Engineer: The target is a cytoplasmic protein from an unclassified Hydrogenobaculum, possibly just one domain of it: MDKKRIENIIFKVSEMLSDPSLDMEVCEEGANPPCVKVTYTTENGSKHQKTIDIMEELSDKSDDEIAKFIVFQTEQFMEEIDSVEYSGE

The starting binder is a nanobody, numbered sequentially along its chain: EVQLVESGGGVVQPGGSLRLSCAASGSISSIDVIAWYRQAPGKQRELVALILSPGLIMSADSVKGRFTISRVNAKDTVYLQMNSLRPEDTALYYCYMWSVRGGESLYYWGQGTLVTVSS

Analyst: Every structure and binding outcome here comes from computation rather than experiment.

Engineer: The first step changes the binder's valine 33 to isoleucine, serine 53 to glycine and valine 100 to isoleucine. Val33 in CDR1 rests on target Phe72, Ser53 in CDR2 grazes target Glu65, and Val100 in CDR3 meets target Met16 and Lys68. Does this help binding?

Analyst: Yes, predicted binding goes up, and this becomes the parent sequence. All three positions keep their partners. The larger isoleucines may fill space more snugly, but no swap can be credited individually.

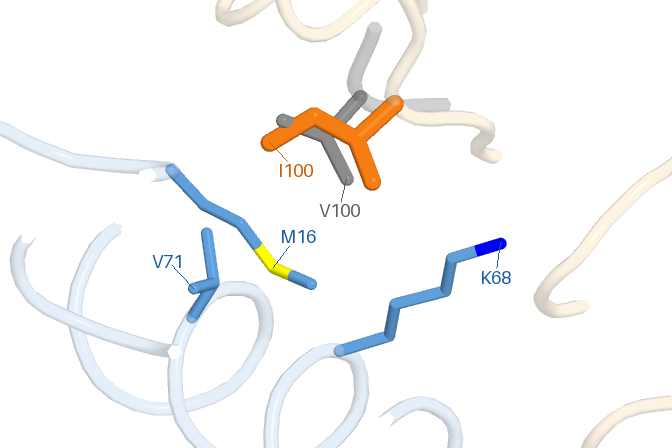
Valine 100 to isoleucine near target Met16, Lys68 and Val71, with the old side chain gray, the new one orange and target residues blue. Dashes in these pictures mark polar contacts in a single prediction; some don't hold up in repeat predictions, and the text doesn't count them.

Engineer: Next, in CDR3: tryptophan 98 to asparagine, isoleucine 100 to tyrosine and serine 105 to histidine. Trp98 lies against target Lys68, Val71 and Phe72, Ile100 touches Met16 and Lys68, and both Trp98 and Ser105 hydrogen-bond to Glu75. Would this improve on the parent sequence?

Analyst: No, it's a large predicted setback, with no reliable placement on the target. Losing the broad tryptophan ring is a plausible cause, though the other swaps may contribute.

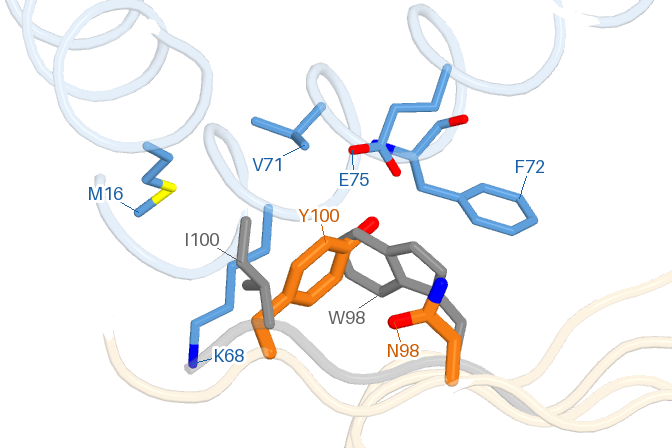
Isoleucine 100 to tyrosine and tryptophan 98 to asparagine, near target Met16, Lys68, Val71, Phe72 and Glu75.

Engineer: Verdict on isoleucine 33 to proline? Ile33 sits against target Phe72.

Analyst: Strongly detrimental in the prediction, and the binding arrangement becomes uncertain. Proline restricts the backbone and lacks an amide hydrogen, so it may distort the end of CDR1.

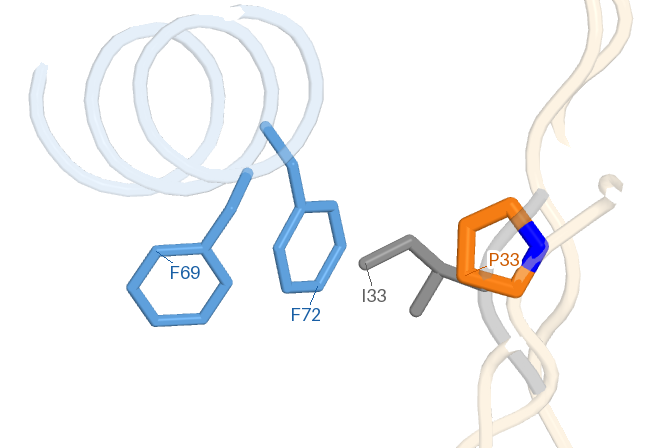
Isoleucine 33 to proline, laid onto the earlier pose beside target Phe69 and Phe72.

Engineer: Take proline 54 to lysine, tyrosine 96 to histidine and glycine 103 to valine. Pro54 brushes target Glu65 and Gly103 brushes Met16, while Tyr96 contacts Phe72 and hydrogen-bonds to Gln76. Is this variant an improvement?

Analyst: No, it's modelled as a long way backward, without a trustworthy pose. Tyr96 has the most contact to lose, and histidine may be too short to replace it, but that swap isn't isolated.

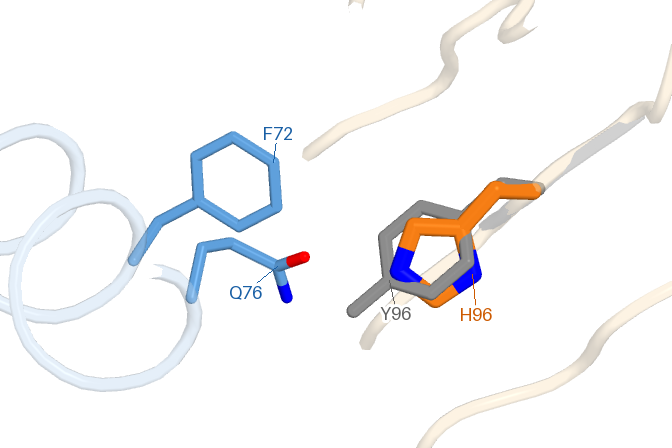
Tyrosine 96 to histidine, laid onto the earlier pose beside target Phe72 and Gln76.

Engineer: Does tryptophan 98 to methionine, on its own, make the binder bind better? The ring covers target Lys68, Val71 and Phe72 and hydrogen-bonds to Glu75.

Analyst: No, it's predicted to bind worse. Met98 touches target Val71, Phe72 and Glu75, but loses Lys68 and the hydrogen bond. Elsewhere, binder Leu47 gains target Phe72, Ile100 gains Val71, and Gly103 forms a backbone hydrogen bond with Glu15, while Leu56 loses Glu57 and Met58 loses Phe69. Hydrophobicity alone seems insufficient here.

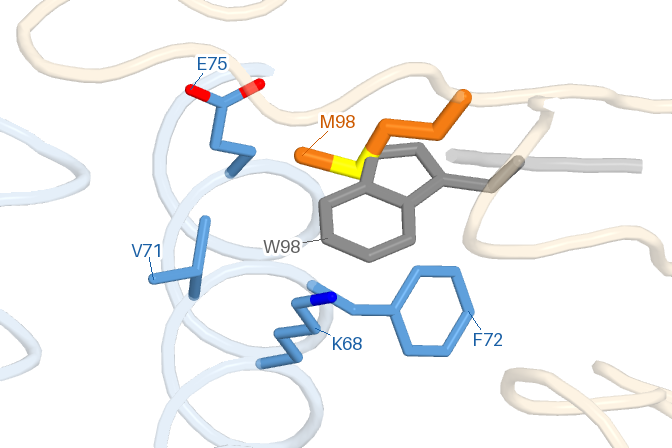
Tryptophan 98 to methionine among target Lys68, Val71, Phe72 and Glu75.

Engineer: Would tryptophan 98 to glutamine, facing those same target residues, improve on the parent sequence?

Analyst: No, it's a computed setback, and the pose is too uncertain to read contacts from. Glutamine can donate a hydrogen bond but has no broad nonpolar face. Together with methionine, this suggests the site favors tryptophan's combination of both.

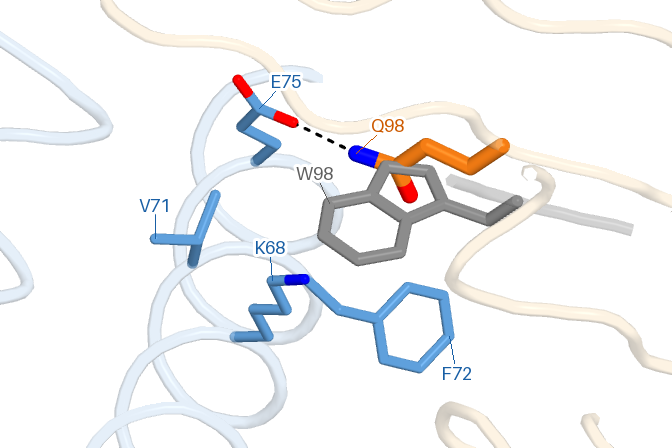
Tryptophan 98 to glutamine among target Lys68, Val71, Phe72 and Glu75.

Engineer: Verdict on glycine 55 to aspartate? This CDR2 glycine has no steady contact with the target.

Analyst: Predicted to be beneficial, so it joins the parent sequence. Asp55 forms a salt bridge with Lys61 in a target loop. Pairing a carboxylate with that positive charge likely explains the gain.

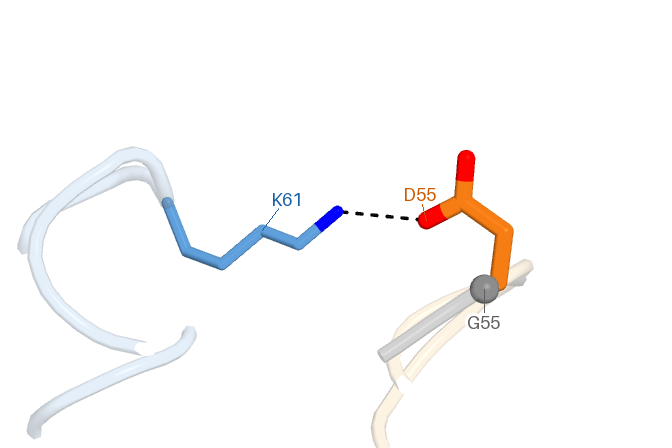
Glycine 55 to aspartate beside target Lys61.

Engineer: Is isoleucine 57 to threonine an improvement? Ile57, also in CDR2, makes no lasting target contact.

Analyst: No, it's predicted to be on par, and Ile57 stays. Threonine doesn't engage the target either, which probably explains why the added polarity matters little.

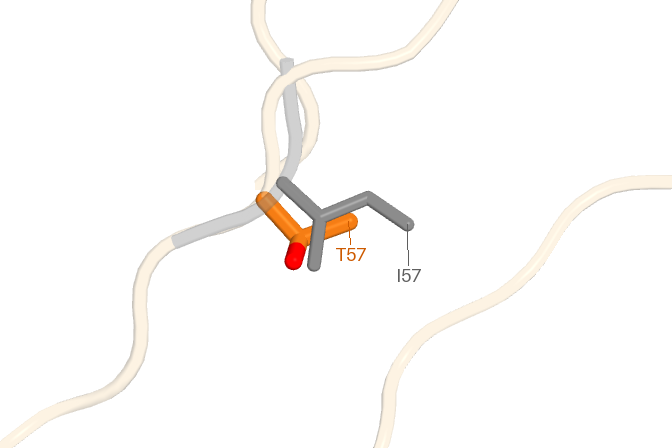
Isoleucine 57 to threonine, with no target residue close enough to draw.

Engineer: Do isoleucine 31 to phenylalanine and glycine 103 to threonine help? Ile31 in CDR1 has no regular target partner, and Gly103 in CDR3 only skims target Met16.

Analyst: Yes, modelled binding goes up, and both enter the parent sequence. Thr103 now packs against target Met16, while Phe31 stays off the interface. The added packing is the visible explanation, though Phe31 could help indirectly.

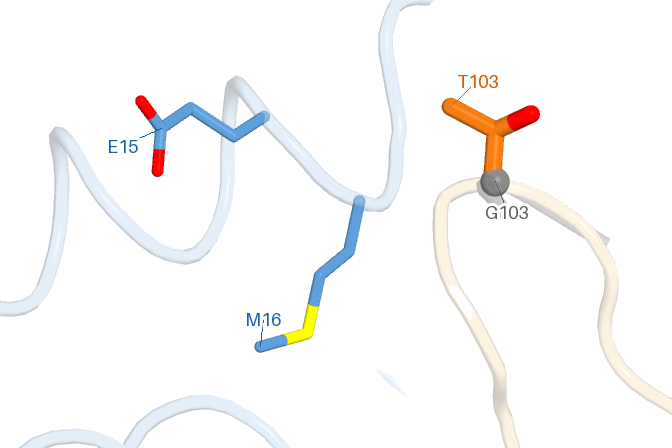
Glycine 103 to threonine near target Glu15 and Met16.

Engineer: Would isoleucine 100 to threonine improve on that? Ile100 leans on target Met16 and Lys68.

Analyst: No, it's a predicted setback. Thr100 keeps target Lys68 but loses Met16, and binder Thr103 loses Met16 too. A smaller, more polar side chain probably supports this nonpolar cluster less well.

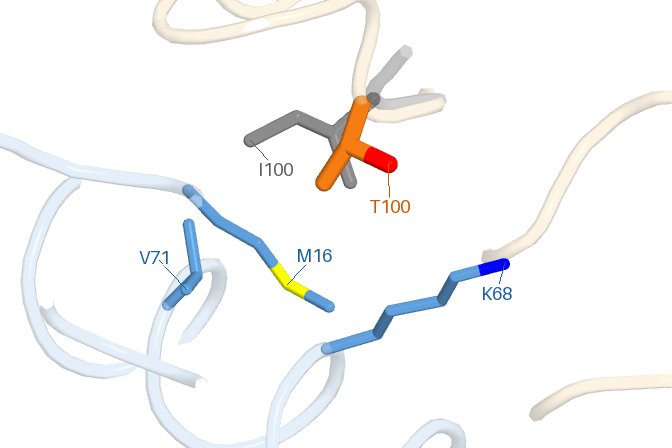
Isoleucine 100 to threonine near target Met16, Lys68 and Val71.

Engineer: Verdict on serine 30 to leucine with leucine 52 to phenylalanine? Ser30 makes no steady target contact, and Leu52 in CDR2 rests on target Phe69.

Analyst: Beneficial by prediction, giving a new parent sequence. Phe52 spans target Leu58, Glu65 and Phe69, while Leu30 finds no partner. Binder Trp98 loses target Lys68 and Ile100 loses Met16, but the wider aromatic coverage plausibly outweighs that. Leu30's share can't be separated.

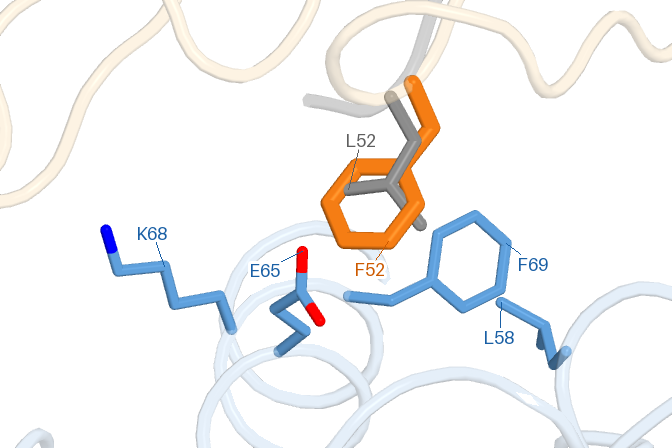
Leucine 52 to phenylalanine among target Leu58, Glu65, Lys68 and Phe69.

Engineer: Now aspartate 32 to asparagine, aspartate 55 to histidine and leucine 56 to aspartate. Asp32 forms a salt bridge with target Lys68, Asp55 one with Lys61, and Leu56 nestles against Glu57, Leu58 and Lys61. Is this an improvement?

Analyst: No, it's computed to be far worse, with no dependable pose. Both lysines lose their acidic partners, and a negative charge replaces leucine near target Glu57. Any of these could contribute.

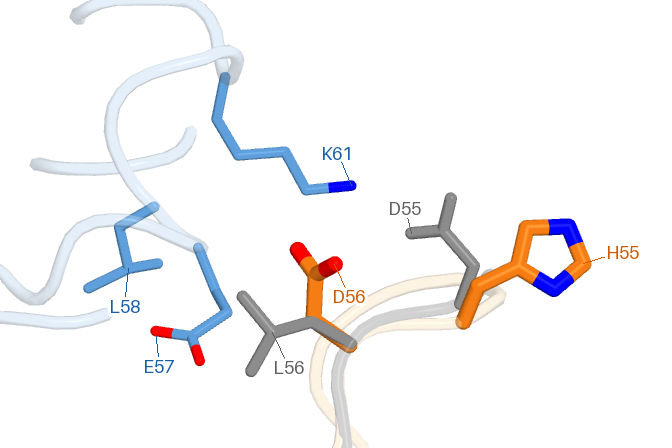
Leucine 56 to aspartate and aspartate 55 to histidine, laid onto the earlier pose beside target Glu57, Leu58 and Lys61.

Engineer: Does isoleucine 57 to threonine help in the current parent sequence? Ile57 still has no steady target partner.

Analyst: No, predicted binding stays about the same, so it isn't kept. Thr57 again stays clear of the target, suggesting the nearby changes haven't given it a role.

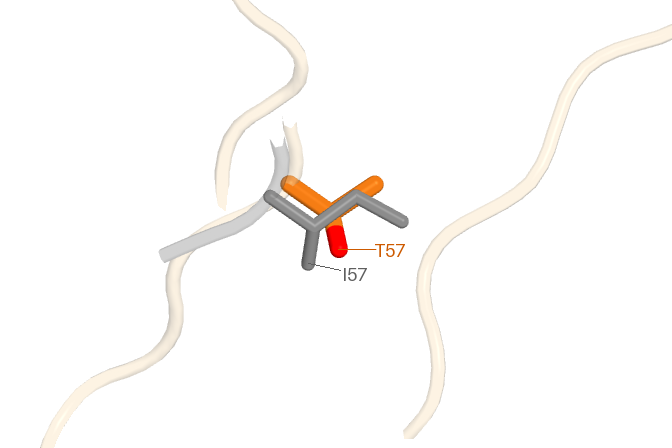
Isoleucine 57 to threonine in this parent sequence, with no target residue near enough to draw.

Engineer: Would isoleucine 100 to leucine with tyrosine 107 to aspartate be an upgrade? Ile100 now touches only target Lys68, and Tyr107 in CDR3 has no consistent contact.

Analyst: No, it's a lateral change in the prediction, and the parent sequence stands. Leu100 reaches target Met16, Lys68 and Val71, while Asp107 finds no partner. Binder Ile33 and Leu50 pick up target Phe69, and Trp98 regains Lys68. The contacts don't explain why no gain follows.

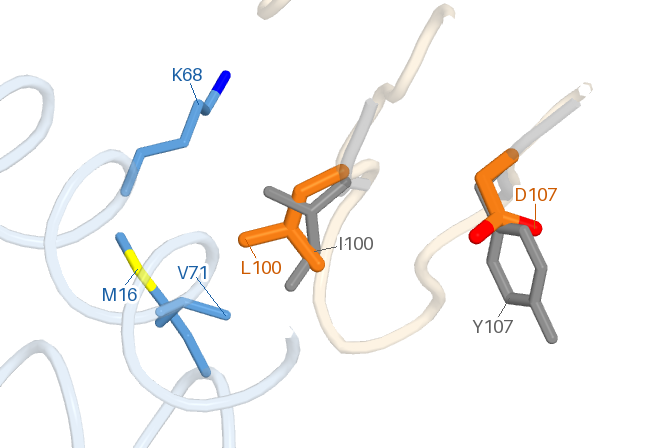
Isoleucine 100 to leucine and tyrosine 107 to aspartate, with target Met16, Lys68 and Val71.

Engineer: Verdict on phenylalanine 52 to tyrosine with serine 105 to arginine? Phe52 covers target Leu58, Glu65 and Phe69, and Ser105 hydrogen-bonds to Glu75.

Analyst: Detrimental, as modelled. Tyr52 keeps those partners and adds a hydrogen bond to the target's Glu65 backbone. Arg105 packs and forms a salt bridge with target Glu75 and bonds to Met16's backbone, while binder Ile33 gains target Phe69. These contacts don't account for the decline. Stripping water from the new polar groups may cost more than their bonds return.

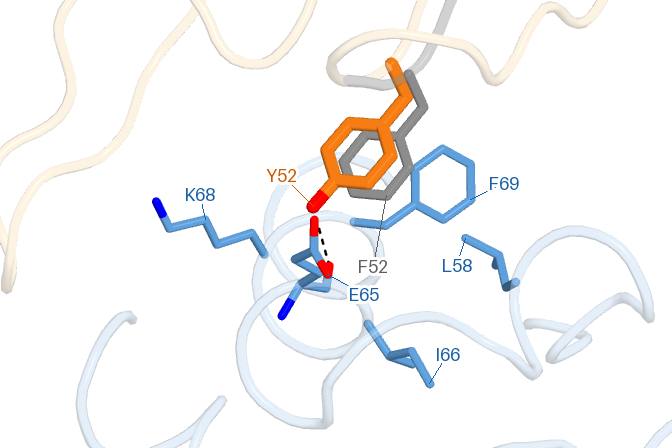
Phenylalanine 52 to tyrosine among target Leu58, Glu65, Ile66, Lys68 and Phe69.

Engineer: Is tyrosine 96 to threonine with isoleucine 100 to alanine an improvement? Tyr96 engages target Phe72 and Gln76, and Ile100 touches Lys68.

Analyst: No, it's a large predicted drop. Thr96 loses both partners, Ala100 retains target Lys68, and binder Thr103 slips off target Met16. Framework Arg45 gains a salt bridge with target Glu79, apparently too little to offset shrinking two interface side chains.

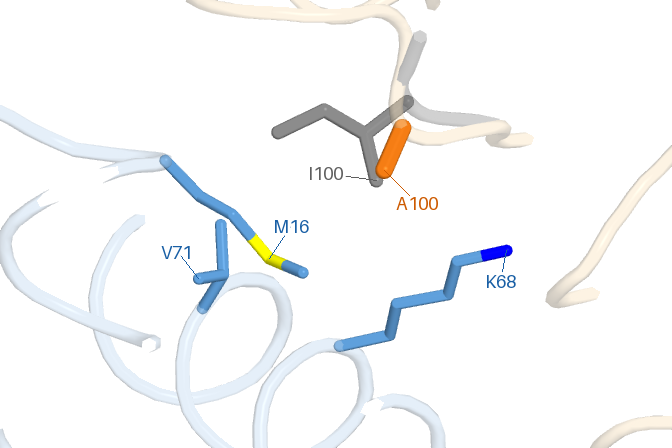
Isoleucine 100 to alanine near target Met16, Lys68 and Val71.

Engineer: Do leucine 56 to serine and serine 105 to threonine help? Leu56 lies against target Glu57, Leu58 and Lys61, and Ser105 hydrogen-bonds to Glu75.

Analyst: No, the variant is expected to bind worse. Thr105 keeps its bond, while Ser56 trades its packing for a hydrogen bond to target Lys61. The lost packing is the likelier cause, though the swaps come together.

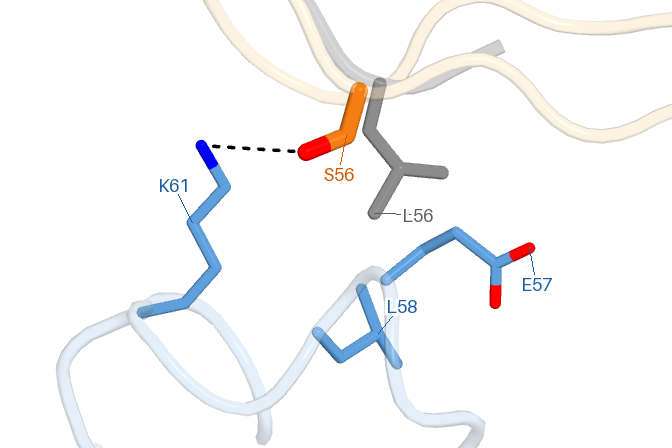
Leucine 56 to serine beside target Glu57, Leu58 and Lys61.

Engineer: Would proline 54 to glutamate improve on the parent sequence? Pro54 now has no steady target contact.

Analyst: No, it's predicted to be a lateral change, and Pro54 stays. Glu54 finds no partner, so its charge probably has little to act on.

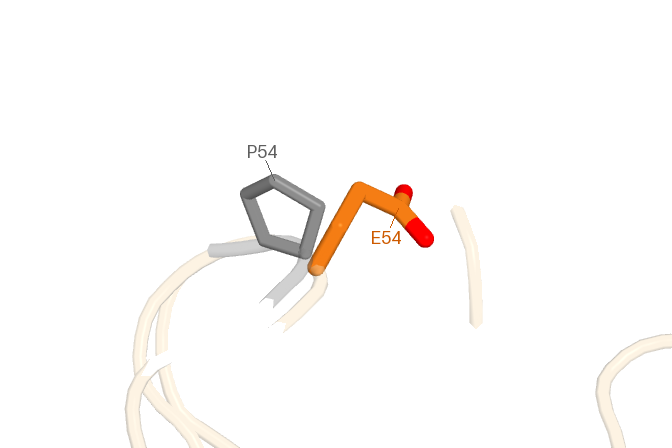
Proline 54 to glutamate, with no target residue close enough to draw.

Engineer: Which design comes out best overall?

Analyst: The parent sequence from step 11, which has a confidently modelled interface and far better predicted binding than the start. It carries Leu30, Phe31, Ile33, Phe52, Gly53, Asp55, Ile100 and Thr103.

Its sequence is: EVQLVESGGGVVQPGGSLRLSCAASGSISLFDIIAWYRQAPGKQRELVALIFGPDLIMSADSVKGRFTISRVNAKDTVYLQMNSLRPEDTALYYCYMWSIRGTESLYYWGQGTLVTVSS

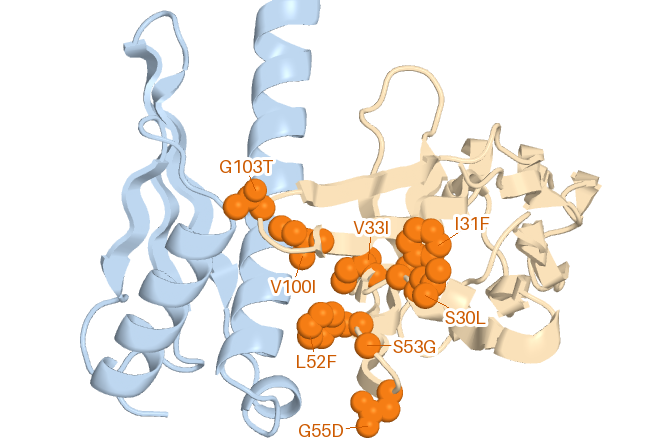
The final complex, with the target pale blue, the binder pale orange and side chains that differ from the start as orange spheres.

Engineer: What does this target want from a binder?

Analyst: The predictions favor nonpolar and aromatic coverage of its helical face. Binder Ile33, Tyr96 and Trp98 gather around target Phe72, while Phe52, Leu56 and Met58 cover the patch around target Leu58 and Phe69. Position 100 appears to suit isoleucine or leucine, with Thr103 nearby against target Met16.

They also favor well-placed polar partners: binder Asp32 and Asp55 for target Lys68 and Lys61, framework Tyr37 and CDR3 Tyr96 for target Gln76, and Trp98 and Ser105 for target Glu75. Binder Arg101 sits near the like-charged target Lys68, a possible liability that no swap examines.

They argue against proline at binder position 33, replacing Trp98, and a small polar residue at 100. With less certainty, since those swaps come in groups, they discourage shrinking Tyr96 or Leu56 and removing the two aspartates. Extra contacts alone don't guarantee better predicted binding.